Side-chain substitutions in a minibinder against a DUF2442 protein

The target is a DUF2442 domain-containing protein from Devosia.

Target sequence: MQHLLQTSGSLERLSEVVPLARHTVRVTWVNGISEEKDLSFLLANHRMFSKVRSDTAVFATVKVADEGSRIRWSDGSSLSSRAVSRVPKTDMDAALFRSIMADLNLTSEALSCLLGLSRRGVTAYRGGDPIPKHIALAMLYLWERLDR

Starting binder sequence: SEEYEKKIQELIDKADDLIAEIEDLFQNDDDVEKIQELLEQLQAAIDQQIELILEHGGKKEYGQKVVYNIYNFIQLAPLRDVLVELKEEEEEEQ

Folding the sequences together gives this model.
Amino acid sequence: MQHLLQTSGSLERLSEVVPLARHTVRVTWVNGISEEKDLSFLLANHRMFSKVRSDTAVFATVKVADEGSRIRWSDGSSLSSRAVSRVPKTDMDAALFRSIMADLNLTSEALSCLLGLSRRGVTAYRGGDPIPKHIALAMLYLWERLDR
Amino acid sequence: SEEYEKKIQELIDKADDLIAEIEDLFQNDDDVEKIQELLEQLQAAIDQQIELILEHGGKKEYGQKVVYNIYNFIQLAPLRDVLVELKEEEEEEQ
């Protein structure tokens, strides 16, 4: 099982960053791939980001820096492209949800116990109901850590 | 059983304590090596919680706590990378 909680390690340099709402950015890697990264947890959990997290105008100043190896805000704070790449993706659709269950050979009953869901809730996510971020991340964790 | 309930609760409490300690280190003391050790212990505690739930089944409350601990673990790990890079920059400037 590869490290699915890390976005591709081959995505080392950024070509573009666009600030979005709720401390989210859209990044484009030099290979042309774009993705959205929710930075809110990272920004909340270290004192160096106090200005960026508290001032929307400062957050909006984000730019690619250091030949694509970092993003940087006007207050001097920054994140490396590697740190950005390791921010987990939060989008999960029903097809991926079902695929992970099948890959791990997990029944709906077993998964409901592991994630604290009802069997009906598991059926809903398998069927296309929007999957909350915390459930999506737990599924990716299981996929990386459990043996087949 | 009562033994399973005690053991899983101990692992959940350990994970909560580890999360709090890691967060404190990020705010007050950028000890990267200690943070890495605690992250490894947190992941091990989460994996043991998962193993116990798979073996014994269990109340939905335990799965909810596991999901919370996973959420925190996944979100804290990238911040360690940020600290490593900051420390390397500070050492070069000296």

All structures and binding effects described here are computed predictions, and none has been measured in a laboratory.

1. The starting binder, our first baseline, receives Asp30 to Asn, Asp47 to Glu, Pro78 to Ile and Leu79 to His. On the target, Asp30 bonds to His46 and Arg47, Asp47 bonds to Tyr141 and Arg145, Pro78 touches Arg86, and Leu79 meets Leu42 and Asn45. With these substitutions, the binder is predicted to bind much as before. Glu47 preserves the acid's interactions and Ile78 adds target Pro88, but Asn30 loses its partners and His79 leaves target Leu42. Gains and losses may cancel, and the baseline stays.

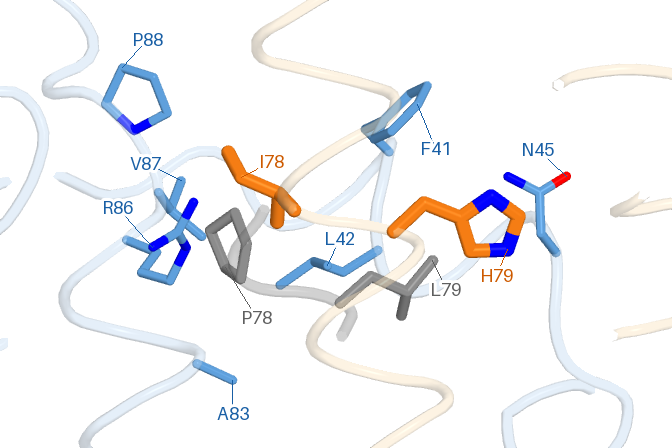
Pro78 to Ile and Leu79 to His near target Leu42, Asn45, Arg86 and Pro88, with old side chains gray, new ones orange and target residues blue. Each close-up shows one of several predicted models, with close polar atoms joined by dashes; some don't hold up in repeat predictions, and the text doesn't count them.

2. This design combines Gly58 to Arg, Leu79 to Met, Val82 to Ile and Leu86 to His. Gly58 grazes target Cys113, while the other three touch target Leu42, Asn45, Met48 and Phe49. The computed verdict is inconsequential, so none is kept. Met79 adds target Phe41, and Ile82 adds target Leu42, Met48 and Leu79. Binder Asp30 loses its polar bonds, which may offset the extra packing.

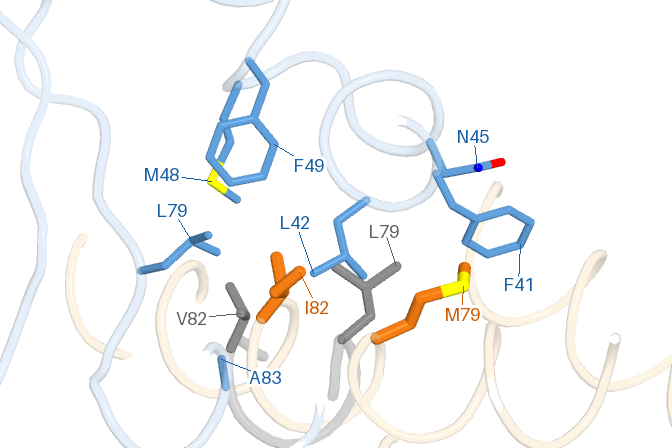
Val82 to Ile and Leu79 to Met near target Phe41, Leu42, Met48 and Phe49.

3. Gln43 to Leu replaces a residue in the binder's second helix that rests against target Arg145. The variant is expected to associate about as readily as the baseline, which stays. Leu43 retains that contact and reaches target Leu5 and Tyr141, but these additions bring no evident benefit.

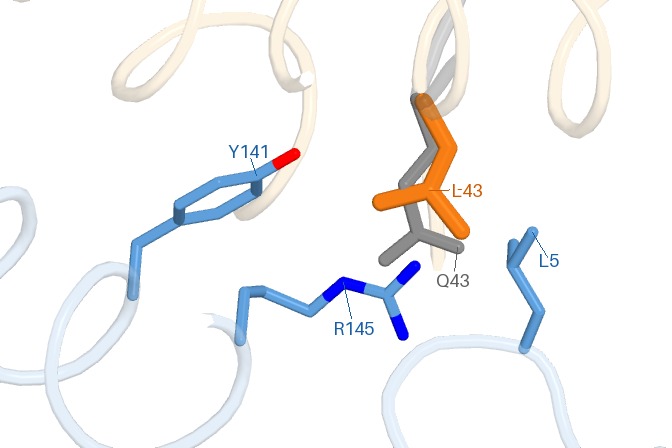
Gln43 to Leu beside target Leu5, Tyr141 and Arg145.

4. Consider Asp47 to Arg, Ile53 to Leu, Glu85 to Arg and Leu86 to Arg. On the target, Asp47 bonds to Tyr141 and Arg145, Ile53 touches Cys113 and Leu114, Glu85 hydrogen-bonds to Ser80, and Leu86 meets Met48. Relative to the baseline, predicted affinity is lowered, and the design is dropped. Arg47 of the binder forfeits the hydrogen bond and salt bridge, while its Arg85 and Arg86 sit near target Arg70 and Arg47, respectively. Repulsion from this arginine-rich surface is a likely cause, though no substitution is tested alone.

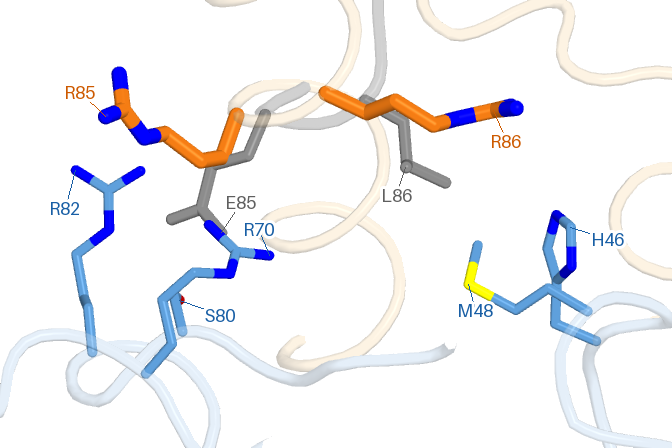
Glu85 to Arg and Leu86 to Arg near target Met48, Arg70 and Ser80.

5. Ile46 to Tyr changes a second-helix residue that lies against target Tyr141. Put simply, the modelled binder sticks less tightly, so isoleucine stays. Tyr46 hardly reaches the target ring, and binder Ile70 loses target Ala138. The larger aromatic side chain probably fits poorly where the compact, branched one sat.

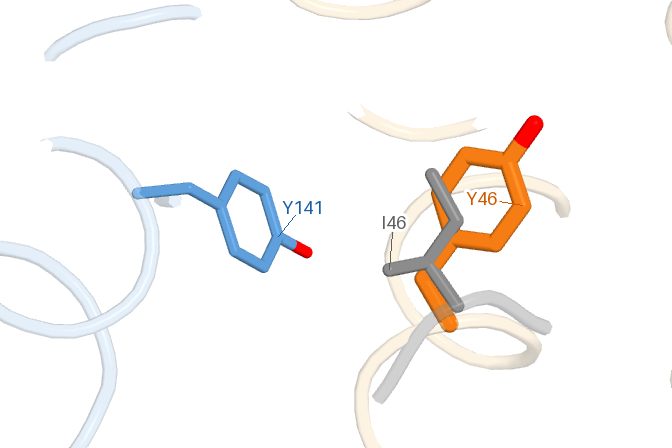
Ile46 to Tyr beside target Tyr141.

6. The binder's third helix takes Val67 to Leu, Tyr71 to Trp, Pro78 to Phe and Val82 to Pro. Val67 and Tyr71 lie along the target helix bearing His134, while Pro78 touches target Arg86 and Val82 meets target Phe49. Predicted binding holds steady, and the baseline is unchanged. Phe78 spreads across a target patch including Phe41, Leu42 and Val87, but Leu67 gives up target Leu115 and Ala138, and Pro82 makes no lasting contact. A useful substitution could be masked by its companions.

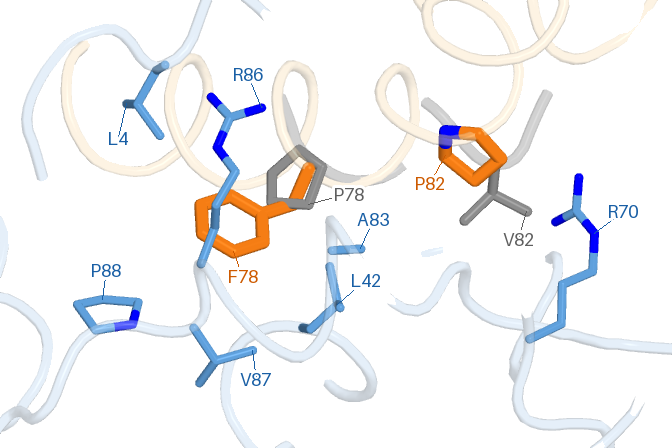
Pro78 to Phe and Val82 to Pro near target Leu42, Arg86, Val87 and Pro88.

7. Next come Glu23 to Leu, Ile53 to Val, Leu54 to Ala and Val82 to Pro. Glu23 has no stable partner, Ile53 and Leu54 cover target Cys113, Leu114 and Leu146, and Val82 touches target Phe49. With these substitutions, the binder is expected to bind about as avidly as before, and none is retained. It shifts on the target, and Leu23 finds target Asn45 as packing around target Leu114 thins. The new contacts may compensate for the smaller side chains.

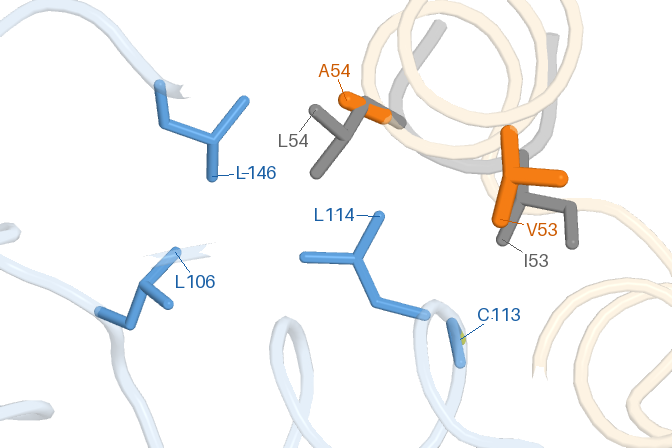
Ile53 to Val and Leu54 to Ala near target Cys113, Leu114 and Leu146.

8. Pro78 to Leu alters the third-helix residue touching target Arg86. The predicted verdict is beneficial, and this design becomes the baseline. Leu78 keeps that contact and adds target Leu42 and Val87. It probably buries more hydrophobic surface, and removing proline may also steady the helix. Isoleucine and phenylalanine gained contacts here too, but accompanying substitutions obscure their effects.

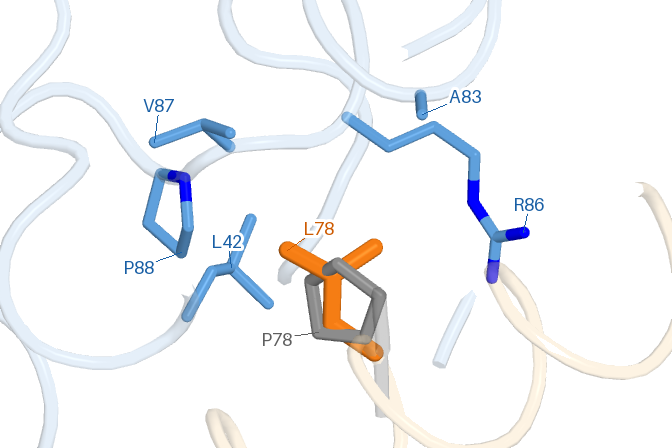
Pro78 to Leu among target Leu42, Arg86 and Val87.

9. Gln75 to Met changes a nearby binder residue that leans on target Phe41. In the prediction, the variant associates about as readily as the baseline, and it is set aside. Met75 adds target Pro88 while binder Tyr71 loses target His134, possibly an even trade.

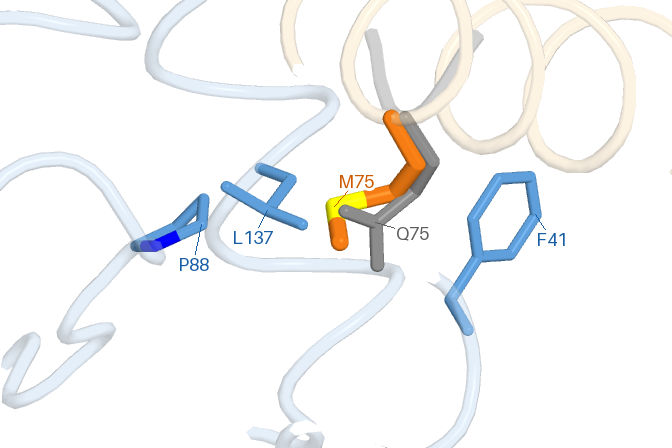
Gln75 to Met beside target Phe41, Pro88 and Leu137.

10. Gln75 to Met returns with Asp17 to Ser, Val66 to Leu and Leu83 to Ile. On the target, Gln75 touches Phe41, Val66 only brushes Leu114, and Leu83 meets His46 and Met48; Asp17 has no regular partner. Computed affinity is raised, and all four substitutions enter the baseline. Leu66 now sits against target Leu114, Met75 adds target Pro88, Ile83 keeps only target His46, and Ser17 stays out of contact. Since Met75 alone made little difference, the longer reach of Leu66 is a plausible contributor, but the gain belongs to the combination.

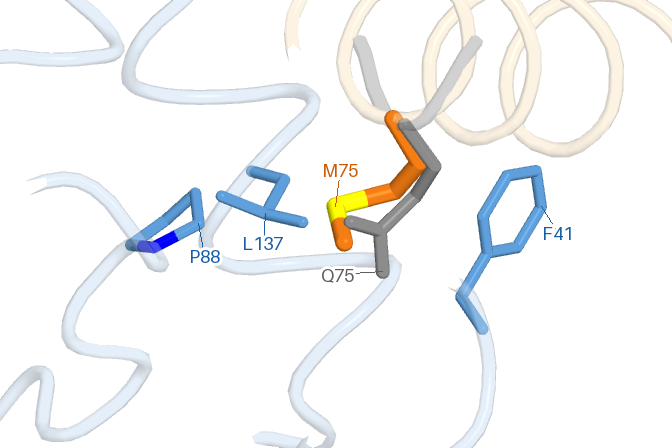
Gln75 to Met, one of this design's substitutions, with target Phe41, Pro88 and Leu137.

11. Lys60 to Arg exchanges positive side chains early in the third helix, against target Gly116 and Leu117. In short, the binder is predicted to stick just as before, so lysine stays. Arg60 extends to target Ser118, but either long side chain seems adequate along this loop.

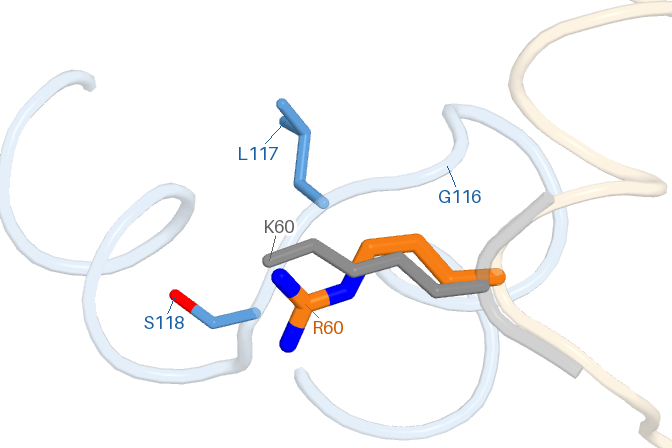
Lys60 to Arg along target Gly116, Leu117 and Ser118.

12. Leu66 to Met revisits a binder contact with target Leu114. Modelled binding holds level with the baseline, which keeps leucine. Met66 touches the same residue, suggesting that hydrophobic side chains of similar size are interchangeable here.

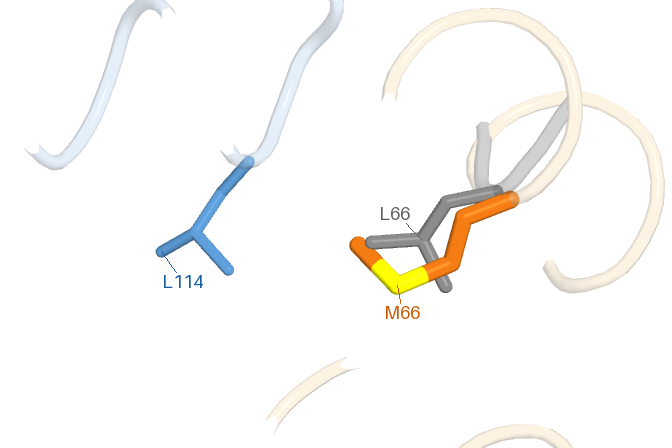
Leu66 to Met beside target Leu114.

13. Val82 to Leu lengthens a side chain that, in this baseline, only skims target Leu79 and Ala83. With leucine, the binder is expected to bind much as it did, and valine is retained. Leu82 meets both residues more fully, while binder Ile74 loses target Tyr141. Alongside the isoleucine and proline designs, this suggests that position 82 has little influence.

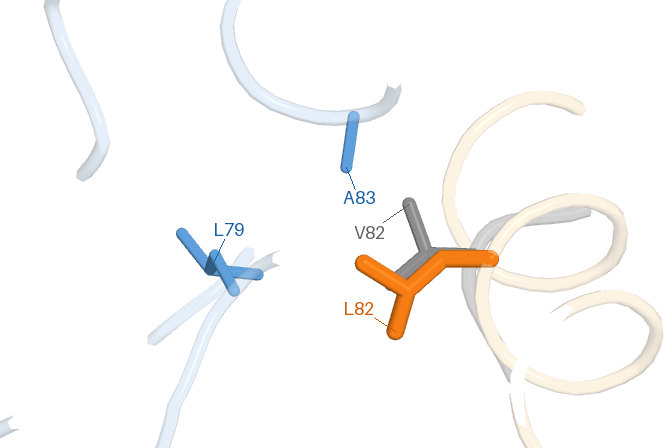
Val82 to Leu near target Leu79 and Ala83.

14. This design carries Leu25 to Gln, Asp47 to Glu, Ile50 to Val and Ile74 to Gln. On the target, Leu25 grazes Arg47, and Asp47 bonds to Tyr141 and Arg145. Ile50 touches target Leu114, Tyr141, Leu142 and Leu146, and Ile74 touches target Met1, Leu4, Leu137 and Tyr141. The computed verdict is detrimental, and the baseline stands. Glu47 preserves its bonds, but Val50 loses target Tyr141 and Leu146, and Gln74 retains only target Tyr141. Reduced hydrophobic packing is the likely cost, though it cannot be assigned to one position.

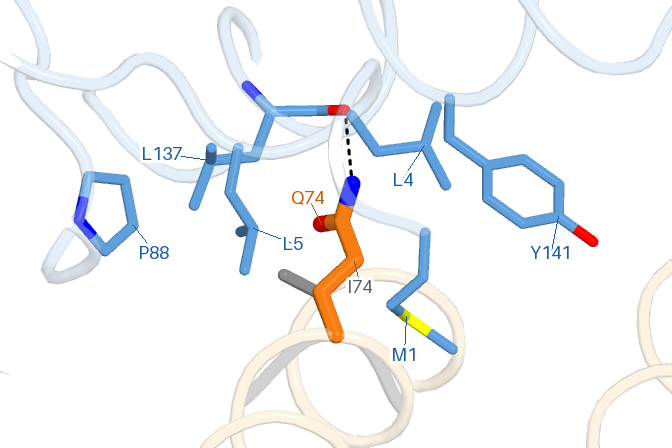
Ile74 to Gln among target Met1, Leu4, Leu137 and Tyr141.

15. Gly63 to Leu adds a side chain where the third helix lightly contacts target Cys113 through Gly116. The variant is predicted to associate far less readily than the baseline and is discarded. Leu63 touches target Cys113, Leu114 and Gly116, but binder Ile53, Ile50 and Lys60 lose their respective contacts with those same residues. Glycine probably permits a close approach that leucine wedges open.

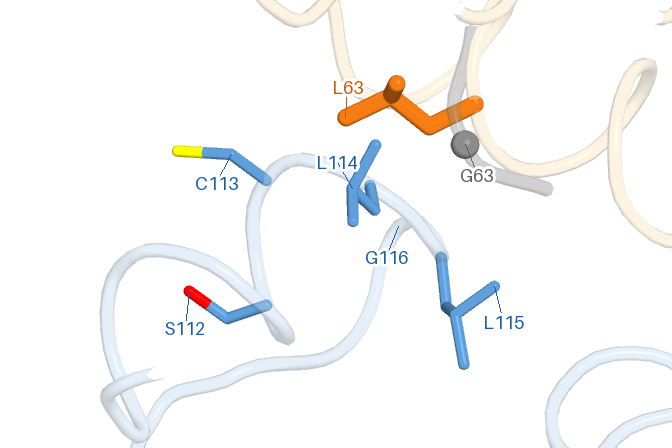
Gly63 to Leu beside target Ser112 through Gly116.

16. Take Gln27 to Phe, Gln43 to Leu, Ile53 to Leu and Leu54 to Phe. Gln27 hydrogen-bonds to the target backbone at Ala44 and Arg47, Gln43 touches target Arg145, and Ile53 and Leu54 together cover target Cys113 and Leu114. Predicted affinity falls below the baseline, so none is kept. Phe27 cannot make those side-chain hydrogen bonds. Phe54 gains target Leu106, but Leu53 loses target Cys113, and binder Ile50 and Leu66 leave target Leu114. Lost bonds and crowding may both contribute, whereas Leu43 alone was neutral earlier.

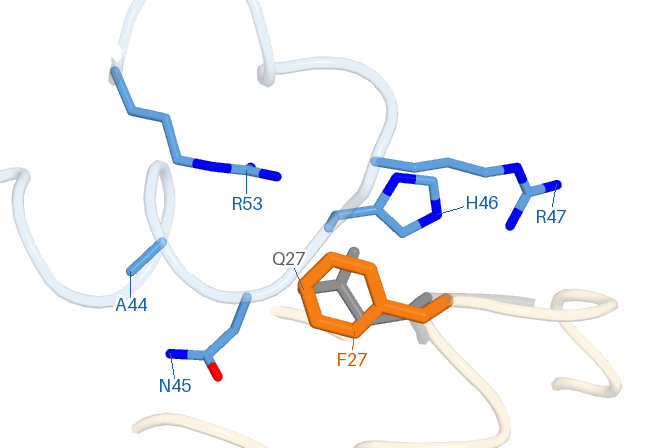
Gln27 to Phe near target Ala44, Asn45, His46 and Arg47.

The best design overall is design 10, which carries Asp17 to Ser, Val66 to Leu, Gln75 to Met, Pro78 to Leu and Leu83 to Ile. It is predicted to bind far better than the start, and its interface is modelled with confidence.

Final binder sequence: SEEYEKKIQELIDKADSLIAEIEDLFQNDDDVEKIQELLEQLQAAIDQQIELILEHGGKKEYGQKLVYNIYNFIMLALLRDVIVELKEEEEEEQ

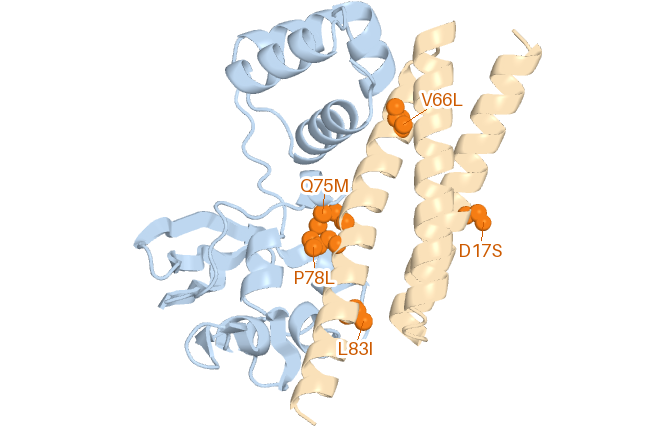
The final complex, with the target pale blue, the binder pale orange and side chains that differ from the start as orange spheres.

The predictions favor a binder that lays hydrophobic side chains across two target regions. Binder Ile46, Ile50, Leu66, Val67, Ile70 and Ile74 cover the surface around target Leu114 and Tyr141, with methionine serving equally at 66. Binder Met75 and Leu78 cover the patch around target Phe41, Leu42 and Val87, and Leu78 is the only substitution that helps on its own.

Around this packing, the favored design offers polar partners: Gln27 for the target backbone, an acid at 47 for target Tyr141 and Arg145, and acids at 81 and 89 for target Arg86 and Arg70. Binder positions 43, 60 and 82 appear tolerant, and extra contacts there bring no predicted gain.

Above all, the predictions argue against bulk at binder Gly63, and they also disfavor tyrosine at 46. Less certainly, because the substitutions came in groups, they discourage arginines facing the target's own, smaller or polar residues at 50 and 74, and aromatic rings at 27 and 54.